Engineer: Which surface does the antibody Fv cover on the thiamine biosynthesis protein ThiS from Thermoprotei?
The target sequence is: MVKVIILPNGDEVSIKFSRPVRLINVLKELGFNPEGVVALRGDELITEDDVVSDDDLLKLIKVRSFG
The starting design is: VH: QVQLVQSGAEVKKPGSSVKVSCKASGGTSDINLYSWVRQAPGQGLEWMGWIDSSKDAFNYAQKFQGRVIITADESSNTAYMELNSLKSEDTAVYYCAKVEDDDDDDDDDIYPDGFNIWGQGTMVTVSS VL: DIVLTQTPLSLPVSLGDQASISCRSSQSLVDYYGNTYLHWYLQKPGQSPKLLIYKASNRLSGVPDRFSGSGSGTDFTLKISRVEAEDLGVYFCSQSELYTSATFGAGTKLELK

Predicted starting complex, target first:
């Protein structure tokens, strides 16, 4: 089960994938625009092409953009 | 139009558990997201958590972590909320709720993000 | 956590009056595209809450045009231009998005004088 912490609100979402998936698929399932978030696995910045495995802890930091 | 019908009222003793059901009927939903909200007598509304069974995903309010289990059965269009280790403070009406597309859709999937479909509520009374 | 503070908690009115209910959020509810995730509900005695206004100012289908929502950032207002008997009950503001937690204000009871 992947645990996703959404910041700054602190929402903690648990989501299960039957197989490892790319981060872009996690973002799509949770309704995030990839351009609107920064993703960390532990202390490591990851990109939409990075593979997310069961038991990963992700932090999604919502980015404010006014252009 | 989607309708949510909940199981009947329950009287429970402290330390026991309750499981409330919420059956969706009367239409097709594009989102299999069920939320649970409770209301103690004379008090406001308190969000408990949600489940989306089609995504195998859930989120529980921190207050209920370790006591609440929210599940869903897609084959019966039914969501469940189980609350364990009941206390007198858990006496409340328990609602299931959903976000559904607004009927005024002009080719866009426009979701209000507020709960526009509610069950009738289930009174759970916890007393000695 | 987001805190929503409603004022007043009780609003006595006569039928035909204009009513105004305030909701203040501890955090901005506006995203970077300008969407505002503040909603208004009415709960009549013995009934489930009903959504009236979503995303600050949009009336749900079937809600009379005497209801209007407005606001920016952290300060929001629900107005009823002429109160009818069917409008009596408790009004809640709430914040939520899909796949997020939700928060509710404490409620404002709209009642006859």
């Amino acid at each position: 089960m992947v645990k996703v912490i959404i910041l700054p609100n602190g929402d903690e979402v648990s989501i299960k994938f039957s197989r490892p998936v790319r981060l872009i698929n996690v973002l799509k399932e949770l309704g995030f625009n990839p351009e609107g978030v920064v993703a960390l696995r532990g202390d490591e910045l990851i990109t939409e092409d990075d593979v997310v495995s069961d038991d990963d802890l992700l932090k999604l930091i919502k980015v404010r953009s006014f252009g | 139009q989607v309708q949510l019908v909940q199981s009947g009222a329950e009287v429970k003793k402290p330390g026991s558990s309750v499981k409330v059901s919420c059956k969706a009927s009367g239409g097709t939903s594009d989102i299999n997201l069920y939320s649970w909200v409770r209301q103690a007598p004379g008090q406001g509304l308190e969000w408990m958590g949600w489940i989306d069974s089609s995504k195998d995903a859930f989120n529980y309010a921190q207050k209920f972590q370790g006591r609440v289990i929210i599940t869903a059965d897609e084959s019966s269009n039914t969501a469940y909320m189980e609350l364990n280790s009941l206390k007198s403070e858990d006496t409340a009406v328990y609602y299931c709720a959903k976000v559904e597309d607004d009927d005024d859709d002009d080719d866009d999937d426009i979701y209000p993000d507020g709960f526009n479909i509610w069950g009738q509520g289930t009174m759970v009374t916890v007393s000695s | 956590d987001i805190v929503l503070t409603q004022t007043p908690l009780s609003l006595p009115v006569s039928l035909g009056d204009q009513a105004s209910i305030s909701c203040r959020s501890s955090q901005s509810l506006v995203d970077y595209y300008g969407n505002t995730y503040l909603h208004w509900y009415l709960q009549k005695p013995g009934q489930s809450p009903k959504l009236l206004i979503y995303k600050a100012s949009n009336r749900l289908s079937g809600v009379p045009d005497r209801f209007s929502g407005s606001g920016s950032g952290t300060d929001f207002t629900l107005k009823i231009s002429r109160v009818e008997a069917e409008d009596l009950g408790v009004y809640f503001c709430s914040q939520s998005e899909l796949y997020t937690s939700a928060t509710f204000g404490a409620g404002t009871k709209l009642e006859l004088k």

Analyst: It covers an exposed strand around Asp11 to Lys16, a helix-and-loop stretch from Glu29 to Gly36, and the region of Lys62. VH CDR-H2 lies along the strand, while VL CDR-L1 and CDR-L3 cover the adjoining surface. Numbering is sequential along each chain. All structures and binding effects here are a prediction model's presumably reasonable guesses, not measurements.

Engineer: What does the opening round, VH Tyr111→Ser / VL Gln27→Phe, do?

Analyst: The modelled interface improves, and this becomes the parent sequence. VL Gln27 only grazes target Asn9, whereas Phe rests against Pro8, plausibly because an aromatic face suits a proline ring. VL Ser28 also gains contact with target Phe66, and VH Asn59 a hydrogen bond to Asp11. VH position 111, in CDR-H3, makes no lasting contact either way, but the credit cannot be divided between the replacements.

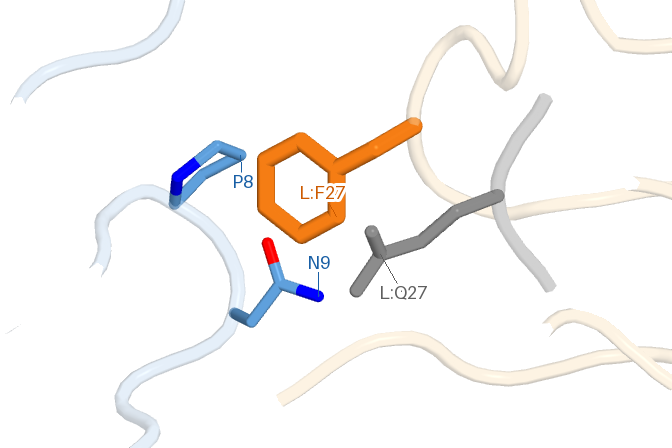
VL Gln27→Phe near target Pro8 and Asn9, with the old side chain gray, the new one orange and target residues blue. Here and below, any dashes link polar atoms that lie close in one sampled model; the text goes by what most predictions agree on, which may be fewer bonds.

Engineer: How about VH Ala57→Phe / VL Val30→Ala?

Analyst: That comes out far behind in the prediction, with no reliable placement on the target. In the parent, VH Ala57 sits against target Ile15, and VL Val30 lies against Ser65 with a backbone hydrogen bond. Phe may crowd the first spot, or Ala may underfill the second.

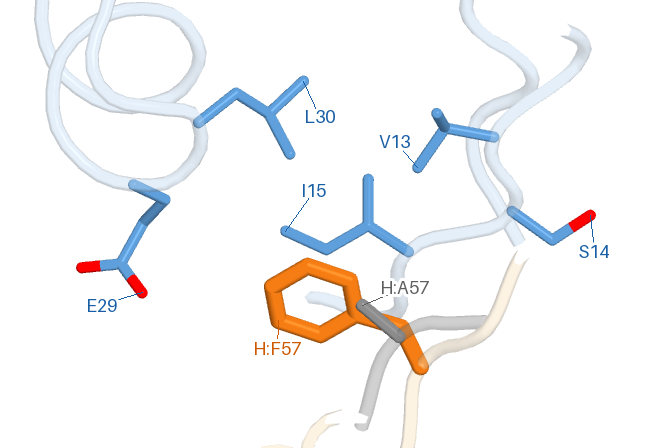
VH Ala57→Phe, overlaid on the parent's pose, near target Val13, Ile15 and Leu30.

Engineer: And VL Tyr33→His / Tyr99→Trp?

Analyst: By the model, it is much less likely to bind, and its position is uncertain. VL Tyr33 touches target Asn33 and hydrogen-bonds to Glu35, while Tyr99 in CDR-L3 covers Leu30. Trp may be too broad there, though His could contribute too.

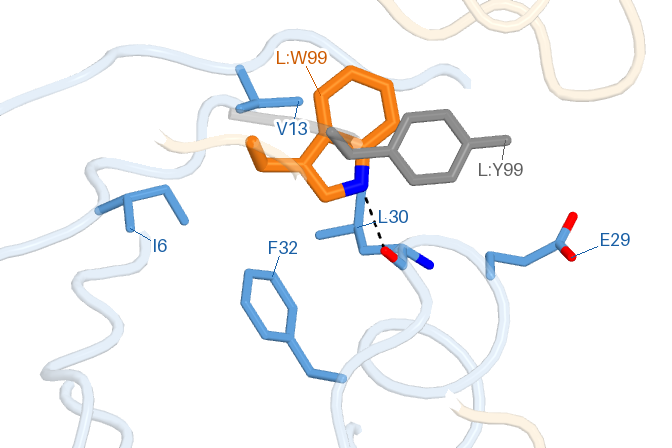
VL Tyr99→Trp near target Val13, Leu30 and Phe32.

Engineer: What happens with VL Asp31→Tyr alone?

Analyst: The modelled interface deteriorates sharply, leaving no trustworthy pose. This CDR-L1 Asp only brushes target Val63 and Ser65, so lost contacts explain little. It may help shape the loop or complement nearby Lys62 and Arg64.

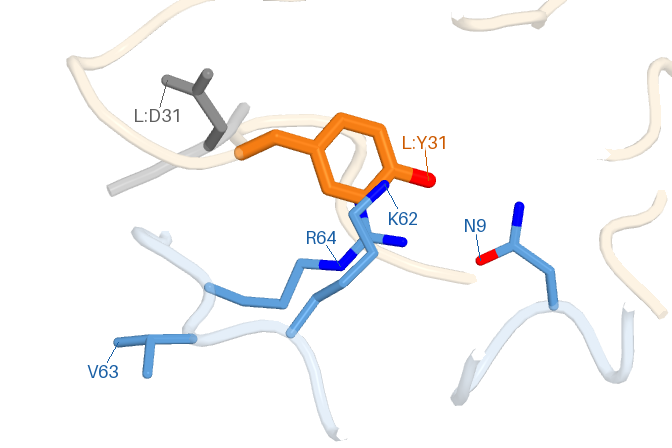
VL Asp31→Tyr, overlaid on the parent's pose, near target Lys62, Val63 and Arg64.

Engineer: Where does VH Asp56→Asn / VL Tyr32→Trp land?

Analyst: Behind the parent in the prediction. VH Asn56 keeps the backbone hydrogen bond and contact with target Lys16, though without Asp's complementary charge. VL Tyr32 lies against target Glu35, Gly36 and Val63, bonding to Val63's backbone; Trp retains only the side-on contact with Val63. VL Ile2 gains Asn9, but VL Ser28 loses Ser65 and Phe66, and VH Asn59 its bond to Asp11. The larger ring may displace CDR-L1.

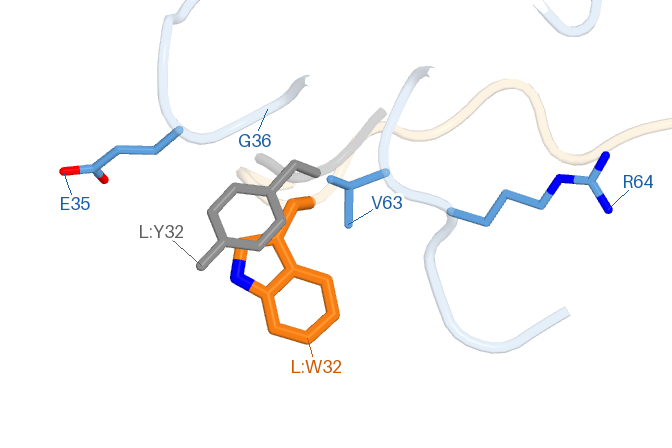
VL Tyr32→Trp near target Glu35, Gly36 and Val63.

Engineer: What about VH Phe58→Lys / VL Leu29→Met?

Analyst: The pair falls far behind in the prediction and cannot be placed with confidence. VH Phe58 lies against target Met1 and Ser14 and pairs with Ser14's backbone, where a flexible, charged Lys is probably a poor substitute. VL Leu29 hardly reaches target Arg64, but could support its own loop.

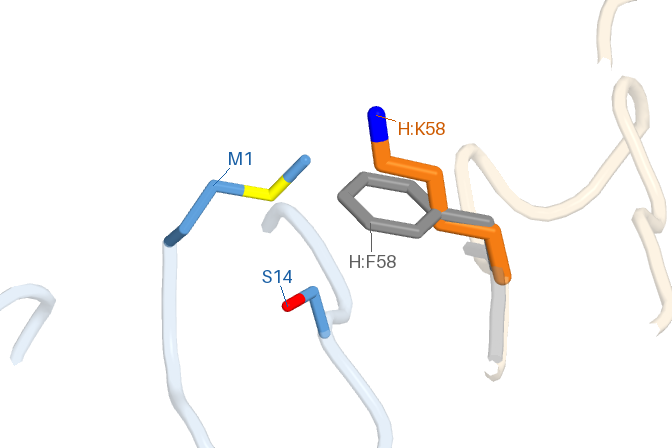
VH Phe58→Lys near target Met1 and Ser14.

Engineer: How does VL Tyr32→His / Glu97→Trp fare?

Analyst: The model finds it far less likely to bind and offers no dependable pose. Trp cannot form VL Glu97's salt bridge with target Lys62, and His may not reproduce Tyr32's fit against Glu35, Gly36 and Val63. The lost charge pair is a plausible cause, but is not isolated.

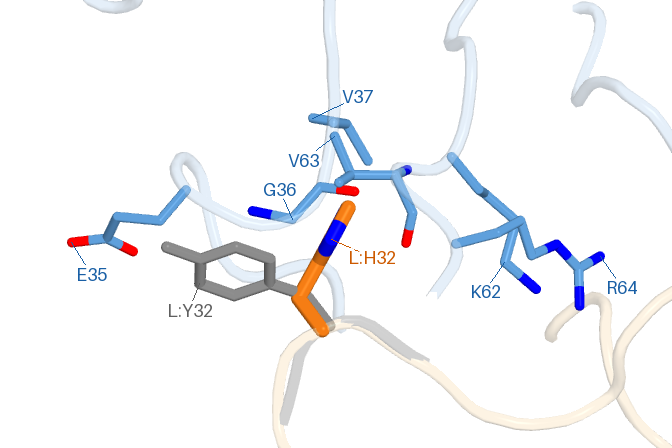
VL Tyr32→His, overlaid on the parent's pose, near target Glu35, Gly36 and Val63.

Engineer: And VL Val30→Asn / Asp31→Gly?

Analyst: The modelled interface deteriorates. Neither new residue stays in contact with the target, so Val30's hold on Ser65 and Asp31's light touch on Val63 and Ser65 disappear. VL Ser28 also loses target Ser65 and Phe66, although Tyr32 gains Asn33. A polar Asn beside a flexible Gly may loosen the loop from the target's tail.

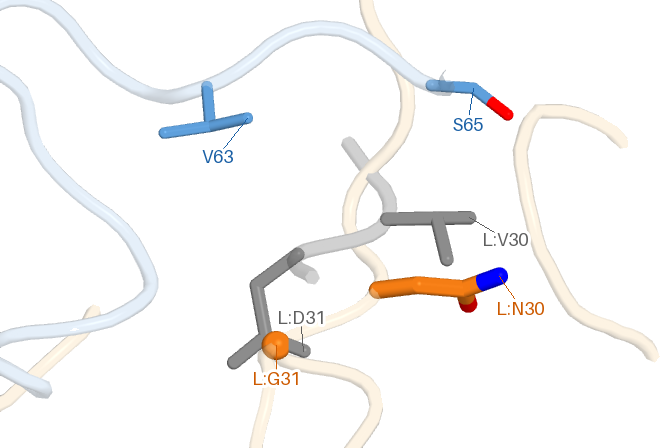
VL Val30→Asn / Asp31→Gly near target Val63 and Ser65.

Engineer: What does VH Asp113→Ser do?

Analyst: It comes out ahead in the prediction and becomes the parent sequence. Neither residue at this CDR-H3 position has a steady target contact. Elsewhere, VH Lys55 gains a hydrogen bond to target Glu29's backbone and VL Ile2 meets Asn9, while VL Ser28 loses its bond to Ser65. The effect seems indirect, perhaps from easing repulsion within a very acidic loop.

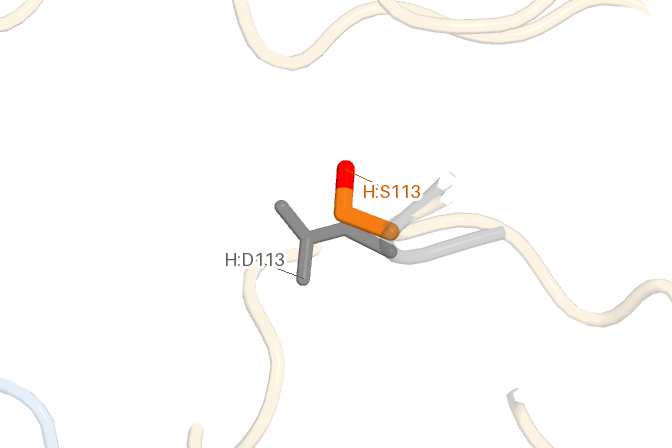
VH Asp113→Ser, with no target residue close enough to draw.

Engineer: How about VL Ser101→Lys?

Analyst: That is less likely to bind, by the model. Ser101 in CDR-L3 hydrogen-bonds to target Asp11 through both backbone and side chain. Lys keeps the backbone bond but otherwise just leans on Asp11, without a salt bridge, and VL Asp1 loses its backbone bond to target Pro8. A short hydroxyl apparently fits better than a long positive side chain.

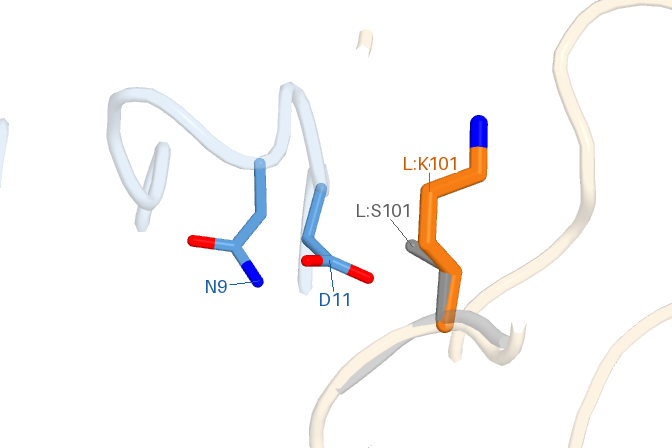
VL Ser101→Lys near target Asn9 and Asp11.

Engineer: What comes of VH Ala57→Val / Asn59→Glu?

Analyst: The modelled interface deteriorates severely, with no convincing placement. VH Asn59 hydrogen-bonds to target Asp11 and touches Val13, so Glu would bring like charges together. Branched Val may also crowd target Ile15, where Ala fits.

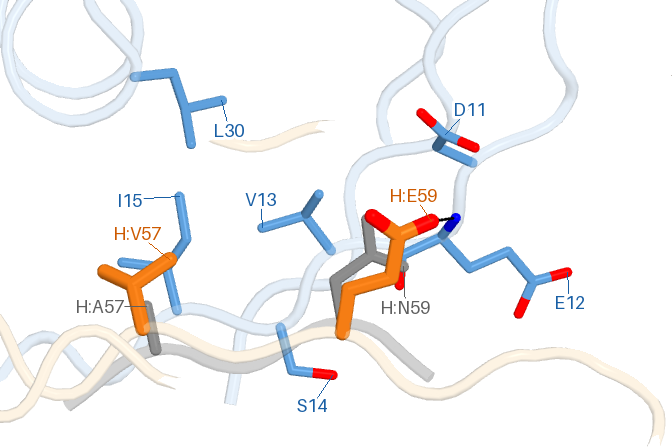
VH Ala57→Val / Asn59→Glu near target Asp11, Val13 and Ile15.

Engineer: And VL Asp31→His?

Analyst: It comes out behind in the prediction. Asp31 has no persistent target contact in this parent, whereas His reaches Lys62. VL Tyr32 gains target Asn33, but VL Asp1 loses its bond to Pro8. Tyr, Gly and His all remove the negative charge, which fits an electrostatic or loop-shaping role for Asp.

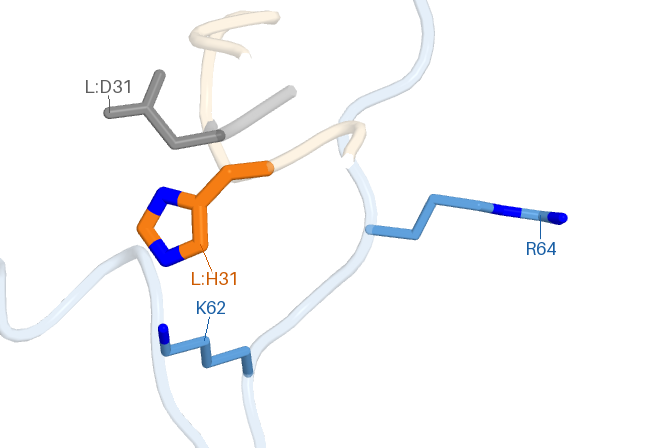
VL Asp31→His near target Lys62 and Arg64.

Engineer: What about VH Asn59→Asp / VL Ser28→Lys?

Analyst: Binding becomes much less likely, by the model, and the pose is unresolved. Asp, like Glu before it, would put an acid where VH Asn59 bonds to target Asp11. VL Ser28 skims target Arg64 and Phe66, so Lys would place a positive charge near another. Either repulsion could be responsible.

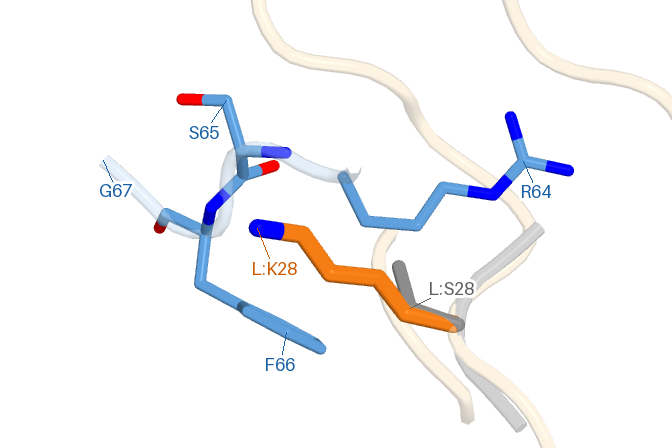
VL Ser28→Lys, overlaid on the parent's pose, near target Arg64, Ser65 and Phe66.

Engineer: How does VH Ala57→Asn / VL Glu97→Gln turn out?

Analyst: Far behind in the prediction, without a credible pose. Asn puts a larger, polar group against target Ile15, and Gln keeps Glu's shape but lacks the charge for the Lys62 salt bridge. Both positions have now appeared repeatedly in setbacks, though always alongside another replacement.

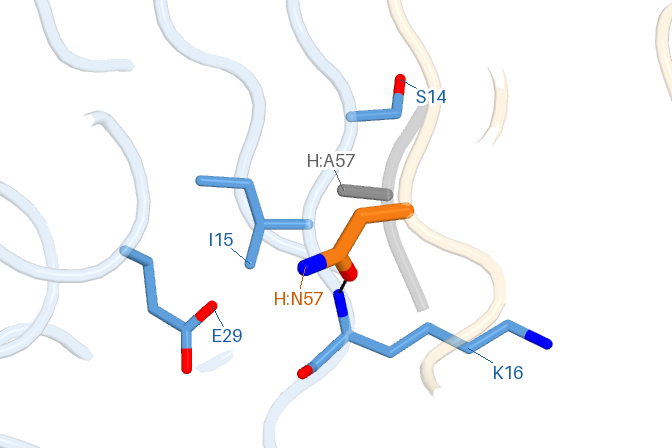
VH Ala57→Asn near target Ser14, Ile15 and Lys16.

Engineer: What does VL Thr100→Tyr do?

Analyst: The modelled interface deteriorates greatly. Thr100 in CDR-L3 lightly touches target Ile6, Asn9 and Asp11, while Tyr presses against Ile6, Phe32 and Lys62. VL Ser101 also gains a hydrogen bond to target Asn9, and VH Lys55 closer contact with Glu29. These gains do not explain the result; the ring may strain the fit.

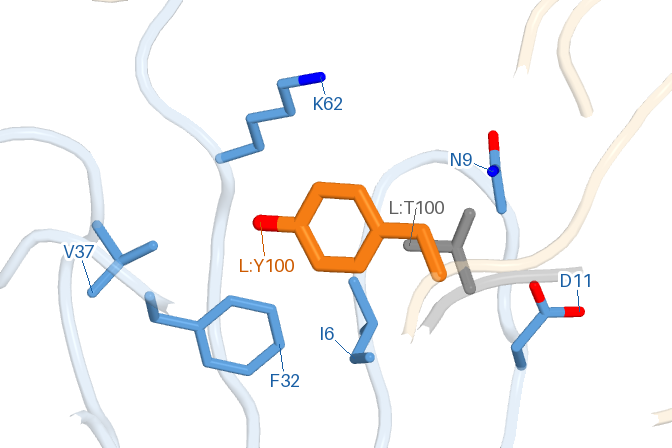
VL Thr100→Tyr near target Ile6, Phe32 and Lys62.

Engineer: And VL Tyr32→Gln / Tyr33→Ser?

Analyst: The pair comes out ahead in the prediction and is carried forward. Gln keeps Tyr32's contact with target Glu35, while Ser hydrogen-bonds to Asn33, which Tyr33 simply rests against in the parent. VL Phe27 also reaches target Lys62. Non-aromatic polar side chains may suit this exposed patch better than rings, consistent with the earlier Trp and His variants, though neither replacement is isolated.

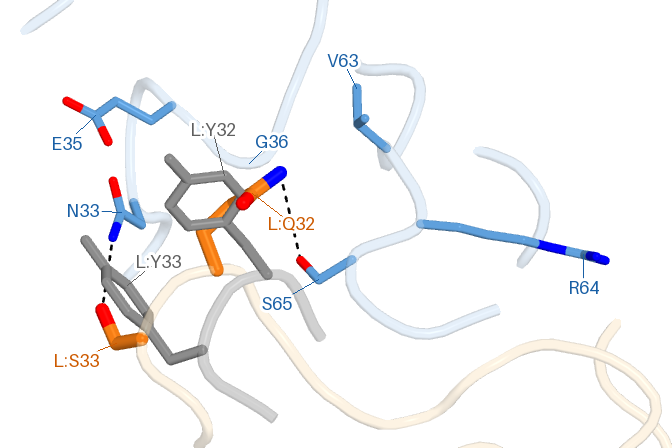
VL Tyr32→Gln / Tyr33→Ser near target Asn33, Glu35 and Gly36.

Engineer: Which design is best overall?

Analyst: That last one, carrying VH Tyr111→Ser / Asp113→Ser and VL Gln27→Phe / Tyr32→Gln / Tyr33→Ser. It comes out far ahead of the start in the prediction, with a confidently modelled interface.
Its sequence is: VH: QVQLVQSGAEVKKPGSSVKVSCKASGGTSDINLYSWVRQAPGQGLEWMGWIDSSKDAFNYAQKFQGRVIITADESSNTAYMELNSLKSEDTAVYYCAKVEDDDDDDDDDISPSGFNIWGQGTMVTVSS VL: DIVLTQTPLSLPVSLGDQASISCRSSFSLVDQSGNTYLHWYLQKPGQSPKLLIYKASNRLSGVPDRFSGSGSGTDFTLKISRVEAEDLGVYFCSQSELYTSATFGAGTKLELK

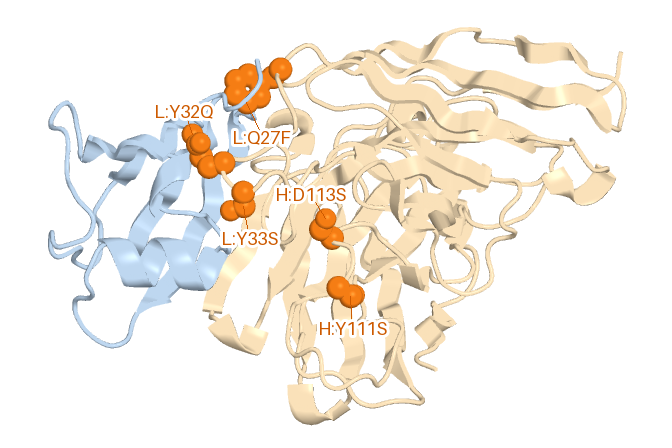
The whole final complex, with the target pale blue, the binder pale orange and side chains that differ from the start as orange spheres.

Engineer: So what does this target want from a binder?

Analyst: The predictions favor backbone pairing of VH Asp56 and Phe58 with target Lys16 and Ser14, supported by VH Trp50 on Val13, small Ala57 on Ile15 and Phe58's ring on Met1. Target Asp11 suits neutral polar partners, VH Asn59 and VL Ser101. Salt bridges join VH Lys55 to target Glu29 and VL Glu97 to Lys62.

In VL, they favor aromatic Phe27 on target Pro8 and Tyr99 on Leu30, nonpolar Val30 on Phe66, compact Thr100 by Phe32, and polar Gln32 and Ser33 facing Glu35 and Asn33. Away from the interface, Ser is preferred to Asp at VH 113.

The clearest things to avoid, from single replacements, are rings at VL 31, Tyr at VL 100 and Lys at VL 101. Paired replacements argue more tentatively against enlarging VH Ala57, placing acids at VH 59 and removing VL Glu97's charge. Added contacts alone do not make a better predicted binder here.